Student: A phenylalanine sits on a loop near the target's C-terminus, beside a largely nonpolar helical surface. The target is a DNA-binding domain-containing protein from Mesorhizobium, and its partner is an 88-residue minibinder.

Target sequence: MSESEIWMKNRSRQTPDPTIATEVPWADHLTAYDNKHLMMYLKLIDACADSASEEEMAQDILGIDTVKEPFRAREALRSHLERVRWFMNKGYKELFST

Starting binder: SPELQRIIKEIDKILNAPDFVENLGAYGMELIKYGKELKDMYENGPTPEVELALKKILLVLKIIQFAVRFDPEMEELRKALKEFFDSV

Backbone model:
Amino acid sequence: MSESEIWMKNRSRQTPDPTIATEVPWADHLTAYDNKHLMMYLKLIDACADSASEEEMAQDILGIDTVKEPFRAREALRSHLERVRWFMNKGYKELFST
Amino acid sequence: SPELQRIIKEIDKILNAPDFVENLGAYGMELIKYGKELKDMYENGPTPEVELALKKILLVLKIIQFAVRFDPEMEELRKALKEFFDSV
């Protein structure tokens, strides 16, 4: 089992985080929300590379109970994956600024 | 902290990967140098600002690693790295 798999496995027990937004605060620059959740975006990128299911990502990374809140889980995941896509296409330039 | 130790270990793993260095050329070496400087700053005095910078560099490294694996057209990223390091 690779160290990346160990890292993901150790994070699978993440408790619900009420600070996770359903809609990512959006700007064409880094936001305070982004700076507080950089590790979450890292986990989402790793999960996508490992072909994790949407349920796994919402529950294990975003900390949203997919049974109790199925619509919020889907909406939040979509919003955060859109933000990850922005990082990959354009936003990485903002990560070099101090 | 245990989280920051894992971040540093992950940074080292990515920076030492043979195909990572080969794919980035000279600007990859500048990125490696920058990562080492941040690690040294952390070891000499971990602050919230250094911790944030380590997380940001790890995210950049993950984006590059993903692009190398799944999108061989990295020209825009190489241009961005060139612009950044040329501007300092």

Tutor: The structures and binding changes we discuss are all computed predictions, with nothing measured. Mutations are always in the binder, and the residues they contact are the target's. Each variant is compared with the parent sequence, the best design so far.

Student: Take K56H and L59I, in helix 3. Lys56 rests on target Leu95, and Leu59 nestles among Tyr41, Leu42, Phe87 and Leu95. What is your verdict?

Tutor: Unfavourable; predicted binding goes down, and the parent stays. No reliable pose emerges. Isoleucine branches closer to the backbone and may fit that pocket poorly, but histidine could also be responsible.

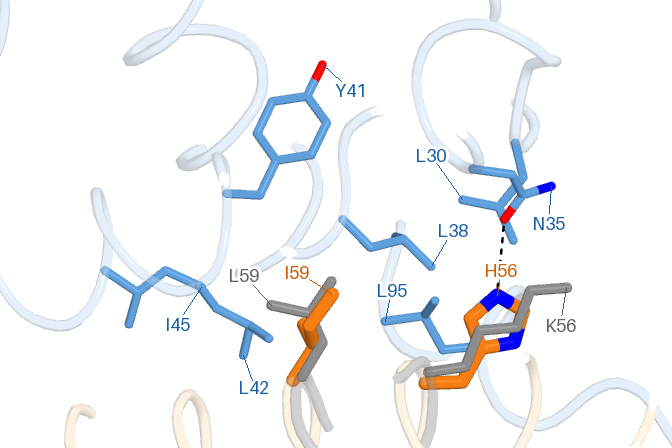
L59I and K56H, with old side chains gray, new ones orange, and target residues including Tyr41, Leu42 and Leu95 blue. The close-ups each come from a single predicted structure, whose polar contacts are dashed; the description keeps to bonds found in a majority of the models.

Student: L52Y changes a contact with target Asn35, and L59F changes the pocket leucine. Sort the pair: stronger binder, weaker binder, or no change?

Tutor: Weaker binder, as modelled, with no dependable placement. Phenylalanine keeps position 59 hydrophobic, so its bulk may be the trouble, though Tyr52 could contribute.

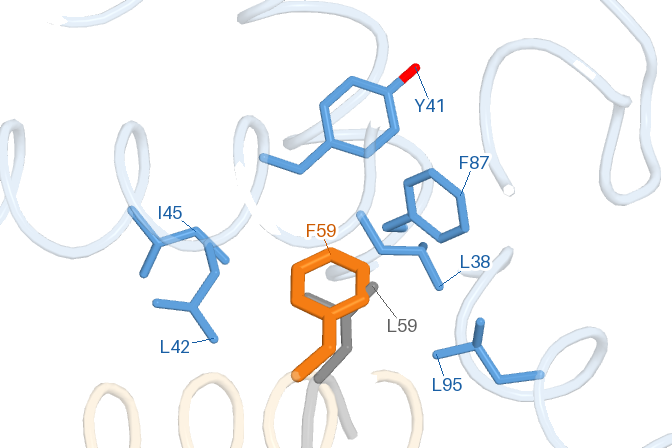
L59F among target Tyr41, Leu42, Phe87 and Leu95.

Student: Binder Glu3 grazes Trp7 and Met39, while Lys55 lies against Leu38 and Met39. Should I expect E3M with K55E to boost binding?

Tutor: No, expect no change, so neither is kept. Met3 settles on Trp7, Glu55 retains both neighbours, and binder Leu58 reaches Met39. Position 55 may be using its carbon stem more than its charge.

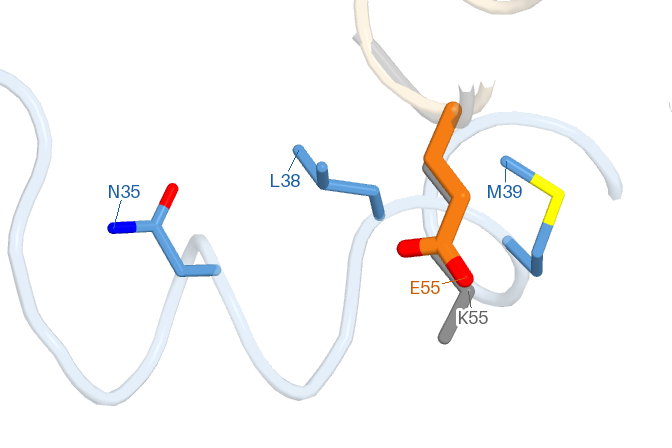
K55E beside target Asn35, Leu38 and Met39.

Student: Binder Leu52 touches Asn35, and Phe70, in a loop, touches Ala49. True or false: with L52Y and F70V, the design binds less well than the parent sequence.

Tutor: True, it is predicted to bind less well. Tyr52 hydrogen-bonds to Asn35 and reaches Leu38, but Val70 makes no lasting contact, and binder Glu10 approaches the similarly charged Asp46. Those costs may outweigh the new bond.

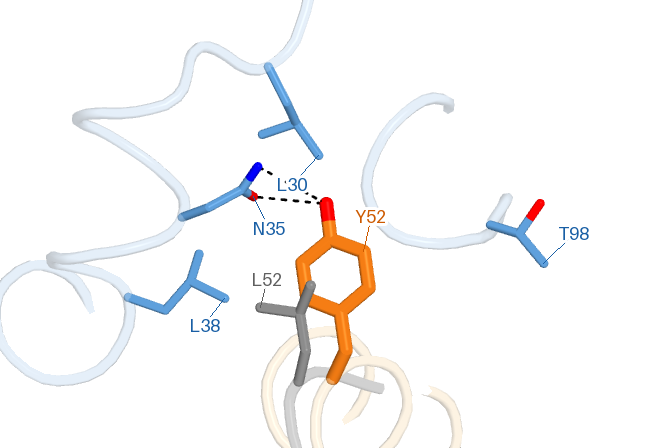
L52Y with target Leu30, Asn35 and Leu38.

Student: In helix 3, Ile63 meets target Phe87 and Met88, and Phe66 covers Ile45, Ala49 and Met88. How do you judge I63T with F66W?

Tutor: Unfavourable; computed binding falls. Trp66 adds target Cys48, while Thr63 keeps Met88 but loses Phe87. A hydroxyl may be unwelcome on this oily surface, or tryptophan may be too large.

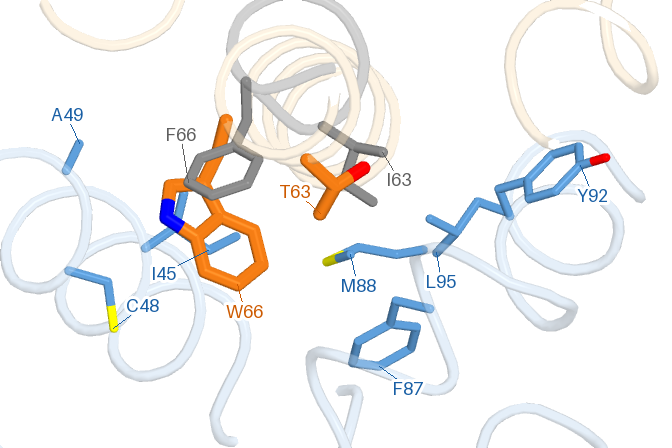
F66W and I63T against target Ile45, Cys48, Ala49, Phe87 and Met88.

Student: Binder Glu10, in helix 1, only brushes Ser4, whereas Leu59 fills its pocket. Which bin for E10S with L59G: stronger, weaker or unchanged?

Tutor: Much weaker in the prediction, without a trustworthy pose. Glycine would leave the pocket empty and tends to destabilize helices, making it the likelier cause.

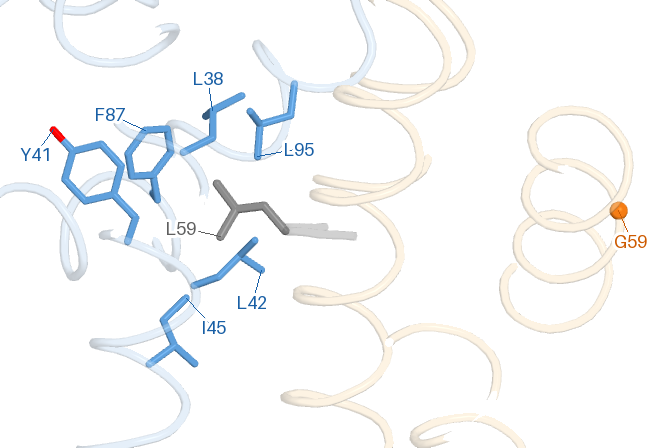
L59G overlaid on the earlier pose, with target Tyr41, Leu42, Phe87 and Leu95.

Student: Would R6K with L59E improve binding? Arg6 leans on target Trp7, and Leu59 has the same pocket contacts.

Tutor: No, expect a steep decline, and the binder's position becomes uncertain. Lysine preserves the charge at 6, so suspicion falls on Glu59: burying a carboxylate among nonpolar groups strips away its water with little compensation.

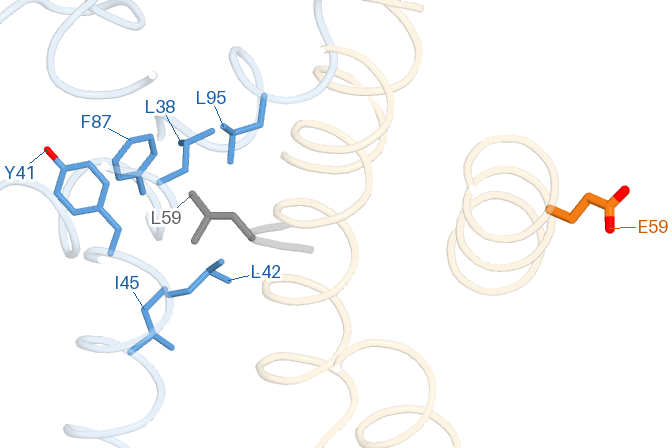
L59E overlaid on the earlier pose, amid target Tyr41, Leu42, Phe87 and Leu95.

Student: Binder Lys9 skims target Glu3, and Phe84 in helix 4 meets that loop phenylalanine, Phe96. True or false: K9R with F84Y weakens binding.

Tutor: False; it is predicted to bind about as well, and the parent stays. Arg9 remains peripheral. Tyr84 keeps the ring contact and hydrogen-bonds to Phe96's backbone, perhaps merely replacing a bond to water.

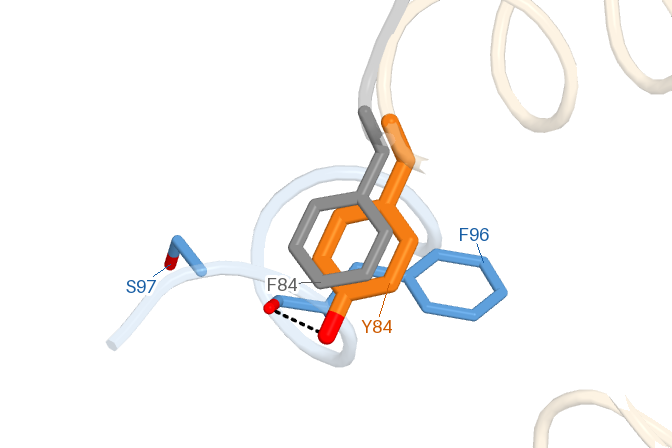
F84Y beside target Phe96 and Ser97.

Student: Binder Asp12 has no regular partner, and Leu58 in helix 3 presses on Leu42. Your verdict on D12N with L58V?

Tutor: Favourable; predicted binding goes up, and this becomes the parent sequence. Val58 still meets Leu42, and Asn12 remains unengaged. Binder Glu3 gains Met39 and Arg6 gains Lys43, although Leu59 loses Phe87, Ala80 loses Tyr92, and Glu10 nears Asp46. A smaller residue may let helix 1 settle differently, or shedding a negative charge may help.

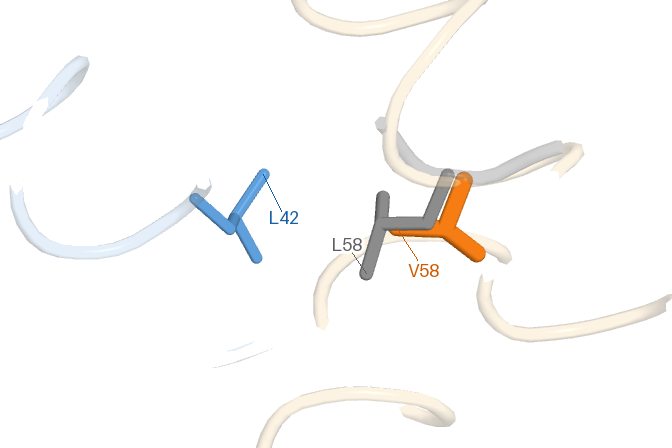
L58V next to target Leu42.

Student: In this parent, Lys55 contacts target Leu38 and Met39, and Val58 contacts Leu42. Is K55W with V58L stronger, weaker or unchanged?

Tutor: Weaker, by prediction. Both positions keep their partners, and the contacts just lost with Phe87 and Tyr92 return. However, binder Arg6 leaves Lys43, Ile7 leaves Met39, and Glu76 loses a salt bridge to Lys93. The added bulk may tilt the binder.

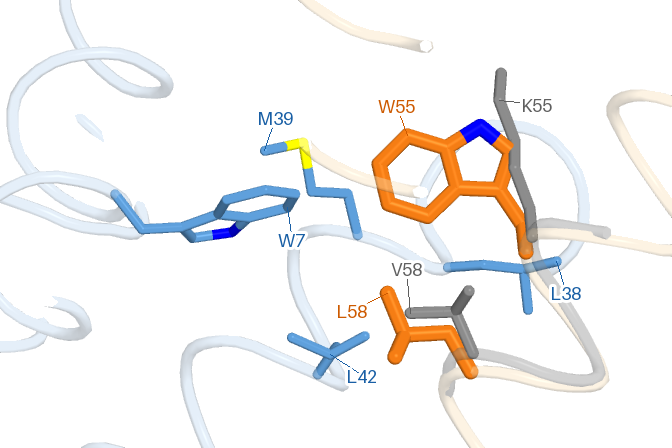
K55W and V58L near target Trp7, Leu38, Met39 and Leu42, with the old binder overlaid on the new pose.

Student: Binder Lys56 touches Leu30 and Leu95. Leu77, in helix 4, touches Tyr92 and Phe96, with a backbone hydrogen bond to Tyr92. Should K56F with L77W boost binding?

Tutor: No, expect a large drop. There is no credible pose to inspect, but either aromatic could crowd the target's C-terminal region.

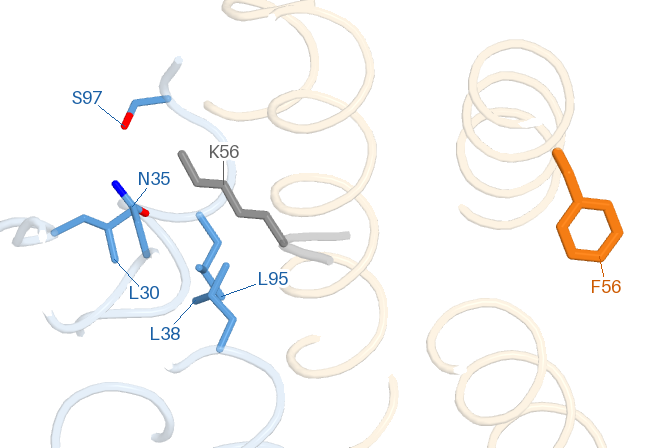
K56F overlaid on the earlier pose, near target Leu30, Leu38 and Leu95.

Student: Binder Arg6 now lies along Lys43 and forms a salt bridge with Asp46, while Ala80 touches Lys93 and Phe96. True or false: R6Q with A80M falls short of the parent.

Tutor: True, modelled binding is poorer. Met80 adds Tyr92, but Gln6 disengages, and binder Leu77 loses its hydrogen bond and its Phe96 contact. Losing the charge pair could matter, as could methionine displacing its neighbour.

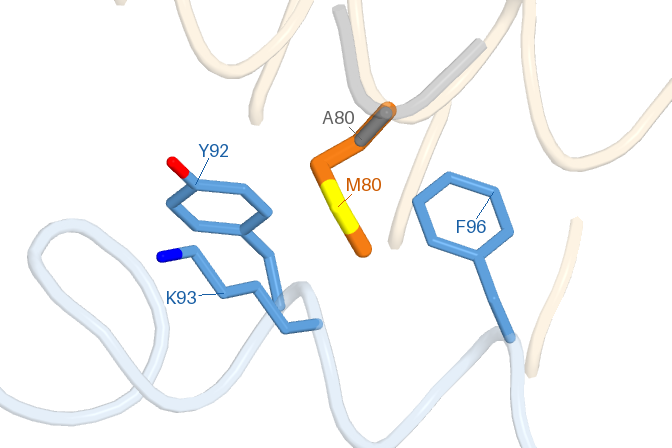
A80M with target Tyr92, Lys93 and Phe96, the old binder overlaid on the new pose.

Student: R6E replaces that same arginine, and L52E replaces the leucine on target Asn35. What verdict?

Tutor: Strongly unfavourable; predicted binding plunges. Glu6 finds no stable partner, Glu52 hardly reaches Asn35, and binder Leu59 trades Tyr41 for Leu38. Target Asp46 plausibly repels Glu6, and reduced packing at 52 may compound that.

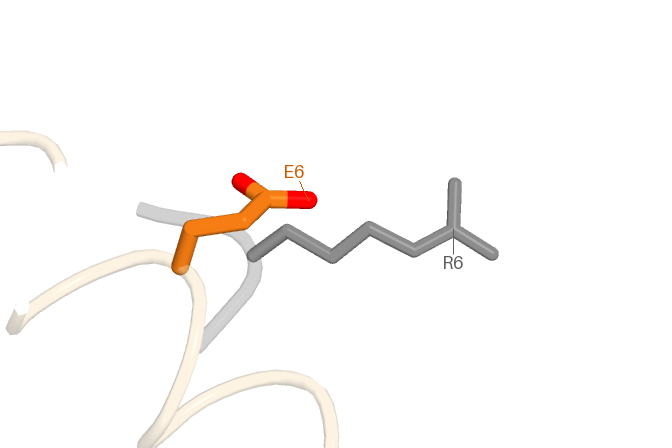
R6E with the old binder overlaid on the new pose and no target residue near enough to draw.

Student: Binder Glu76 pairs with Lys93, and Phe84 rests on Phe96. Where do you sort E76Q with F84Y?

Tutor: Among the weaker predicted binders. Tyr84 again bonds to Phe96's backbone, but Gln76 only grazes Tyr92, and binder Leu77 slips off Phe96. Since F84Y appears in an earlier neutral variant, the missing salt bridge is the likelier explanation.

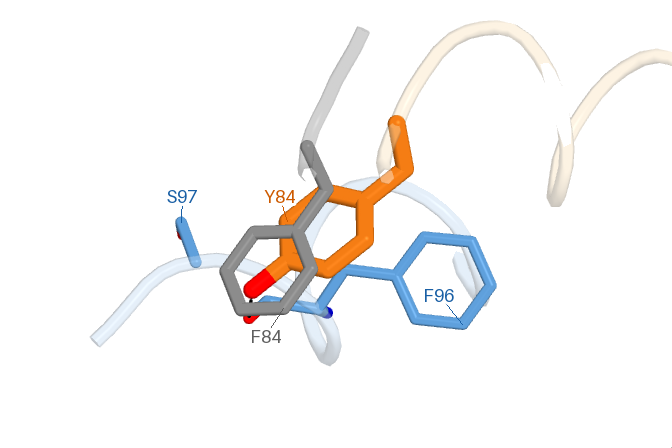
F84Y alongside target Phe96 and Ser97.

Student: Can I expect a gain from R6V with K55Y? Arg6 engages target Lys43 and Asp46, and Lys55 spans Leu38 and Met39.

Tutor: No, expect a sharp decline, with no convincing arrangement of the complex. Valine cannot form the salt bridge, and a ring at 55 may be awkward, as the tryptophan variant also suggests.

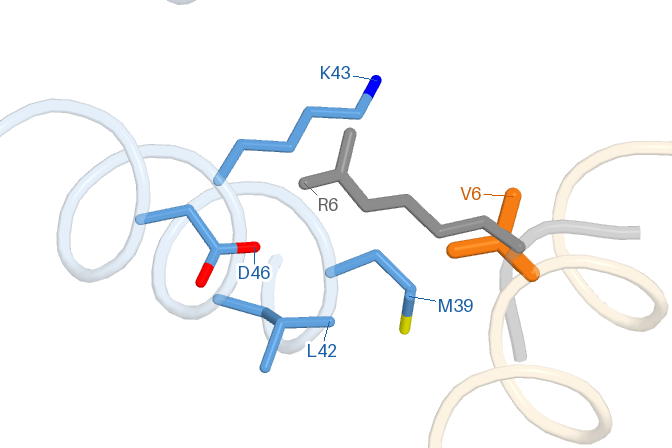
R6V overlaid on the earlier pose, with target Met39, Leu42, Lys43 and Asp46.

Student: Binder Ile7 touches Met39, and Lys56 touches Leu30 and Leu95. True or false: I7F with K56F reduces binding.

Tutor: True, and the predicted loss is large, leaving the pose unresolved. Both variants carrying Phe56 fare badly, which suggests a flexible lysine fits better, though neither isolates it.

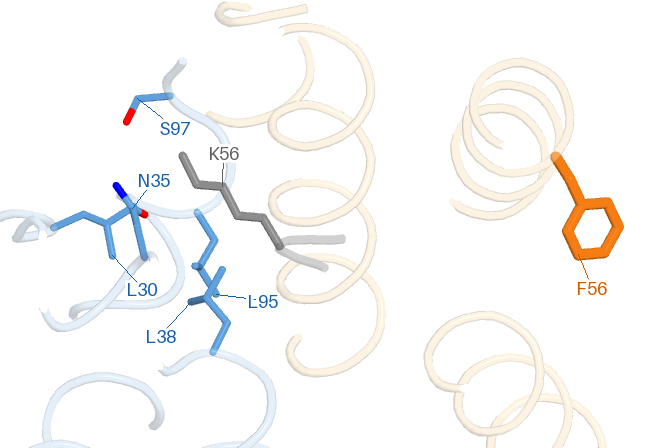
K56F overlaid on the earlier pose, beside target Leu30, Asn35 and Leu95.

Student: Binder Leu59 sits against Tyr41, Leu42 and Leu95, and Ile63 against Phe87 and Met88. How do you rate L59E with I63L?

Tutor: Very unfavourable; computed binding drops steeply, and no clear pose forms. Glu59 again accompanies a conservative mutation, so a charge in the hydrophobic pocket is the probable cause.

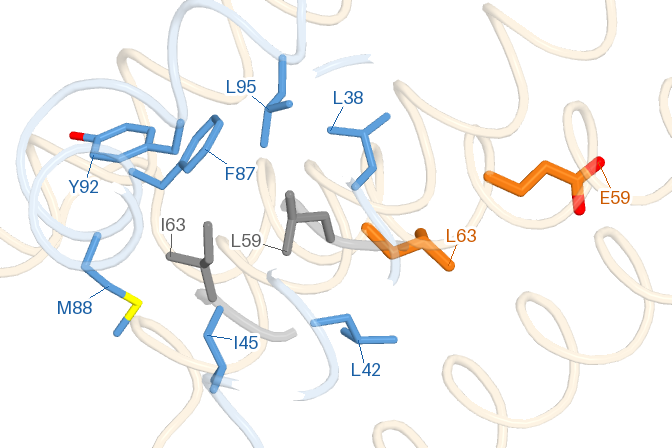
I63L and L59E overlaid on the earlier pose, with target Leu42, Phe87, Met88 and Leu95.

Student: I63V shortens that isoleucine, and F66Y adds a hydroxyl to the ring on target Ala49 and Met88. Stronger, weaker or no change?

Tutor: Much stronger, as predicted, and both join the parent sequence. Val63 meets Met88 and Tyr92, while Tyr66 covers Ile45, Ala49 and Met88. The binder shifts: in helix 1, Ile8, Ile11 and Asn12 gather on target Phe96, while Glu3 and Ile7 leave Met39 and Arg6 leaves Lys43. Valine resembles the earlier threonine in size but is nonpolar, which may permit this new seating. Tyr66 shows no hydrogen bond to the target, and neither mutation can take sole credit.

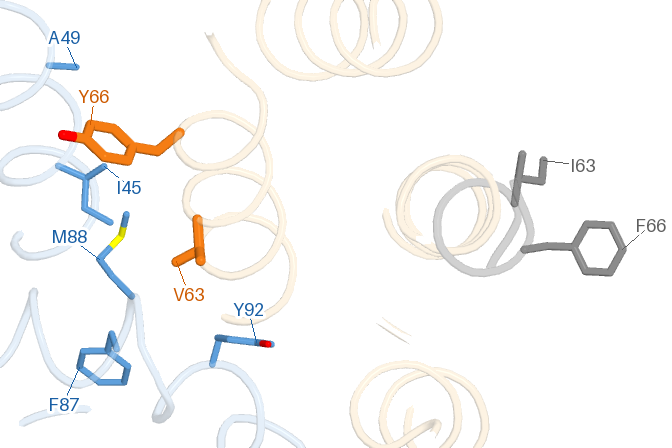
I63V and F66Y with target Ile45, Ala49, Met88 and Tyr92, the old binder overlaid on the new pose.

Student: Binder Leu15 now touches Tyr92 and makes a backbone hydrogen bond to Lys93, while the terminal Val88 touches Met8. True or false: L15Y with V88L binds less well.

Tutor: False; expected binding is about the same, so the parent stays. Tyr15 lies across Tyr92, Lys93 and Phe96, and binder Asn12 bonds to Phe96's backbone. But Leu88 disengages and binder Val60 loses Phe96, so gains and losses may cancel.

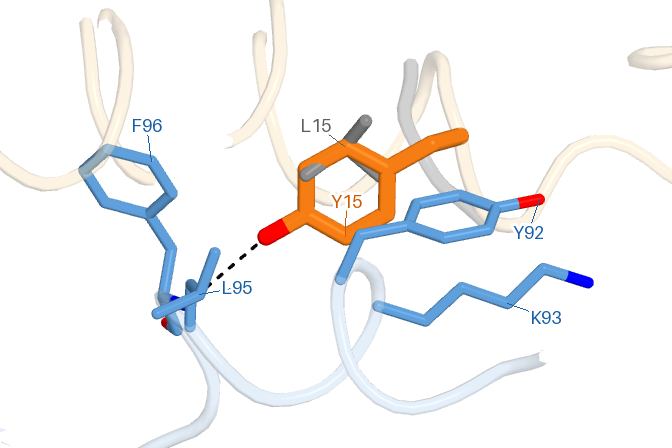
L15Y among target Tyr92, Lys93, Leu95 and Phe96.

Student: Which design comes out best overall?

Tutor: The one carrying D12N, L58V, I63V and F66Y. It is predicted to bind far better than the start, with a confidently modelled interface.

Final binder: SPELQRIIKEINKILNAPDFVENLGAYGMELIKYGKELKDMYENGPTPEVELALKKIVLVLKVIQYAVRFDPEMEELRKALKEFFDSV

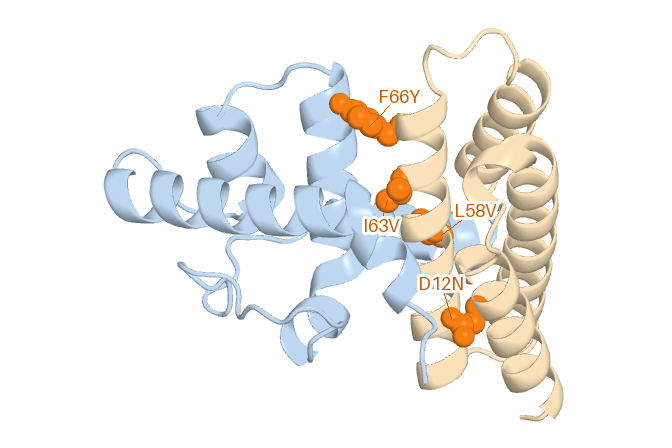
The whole final complex, with the target pale blue, the binder pale orange, and side chains that differ from the start as orange spheres.

Student: What does this target want from a binder?

Tutor: The predictions favour a closely fitting nonpolar face on helix 3. Leu59 occupies the pocket of target Tyr41, Leu42, Phe87 and Leu95, flanked by compact valines at 58 and 63, with Tyr66 over Ile45, Ala49 and Met88. Binder Lys62 supplies a salt bridge to Asp46, and Lys56 hydrogen-bonds to Leu95's backbone.

They also favour covering the target's aromatics. Phe96 is surrounded by binder Ile8, Ile11, Asn12, Lys56, Ile57 and Val60. Target Tyr92 meets binder Leu15, Phe20 and Val63, and target Trp7 meets binder Tyr42, Leu54 and Lys55.

Because the mutations come in pairs, the warnings are inferences. The predictions disfavour rings at 55 and 56, threonine at 63, tyrosine or glutamate at 52, and removing salt bridges that a pose uses. Above all, they favour keeping leucine at 59 and avoiding glycine or glutamate there.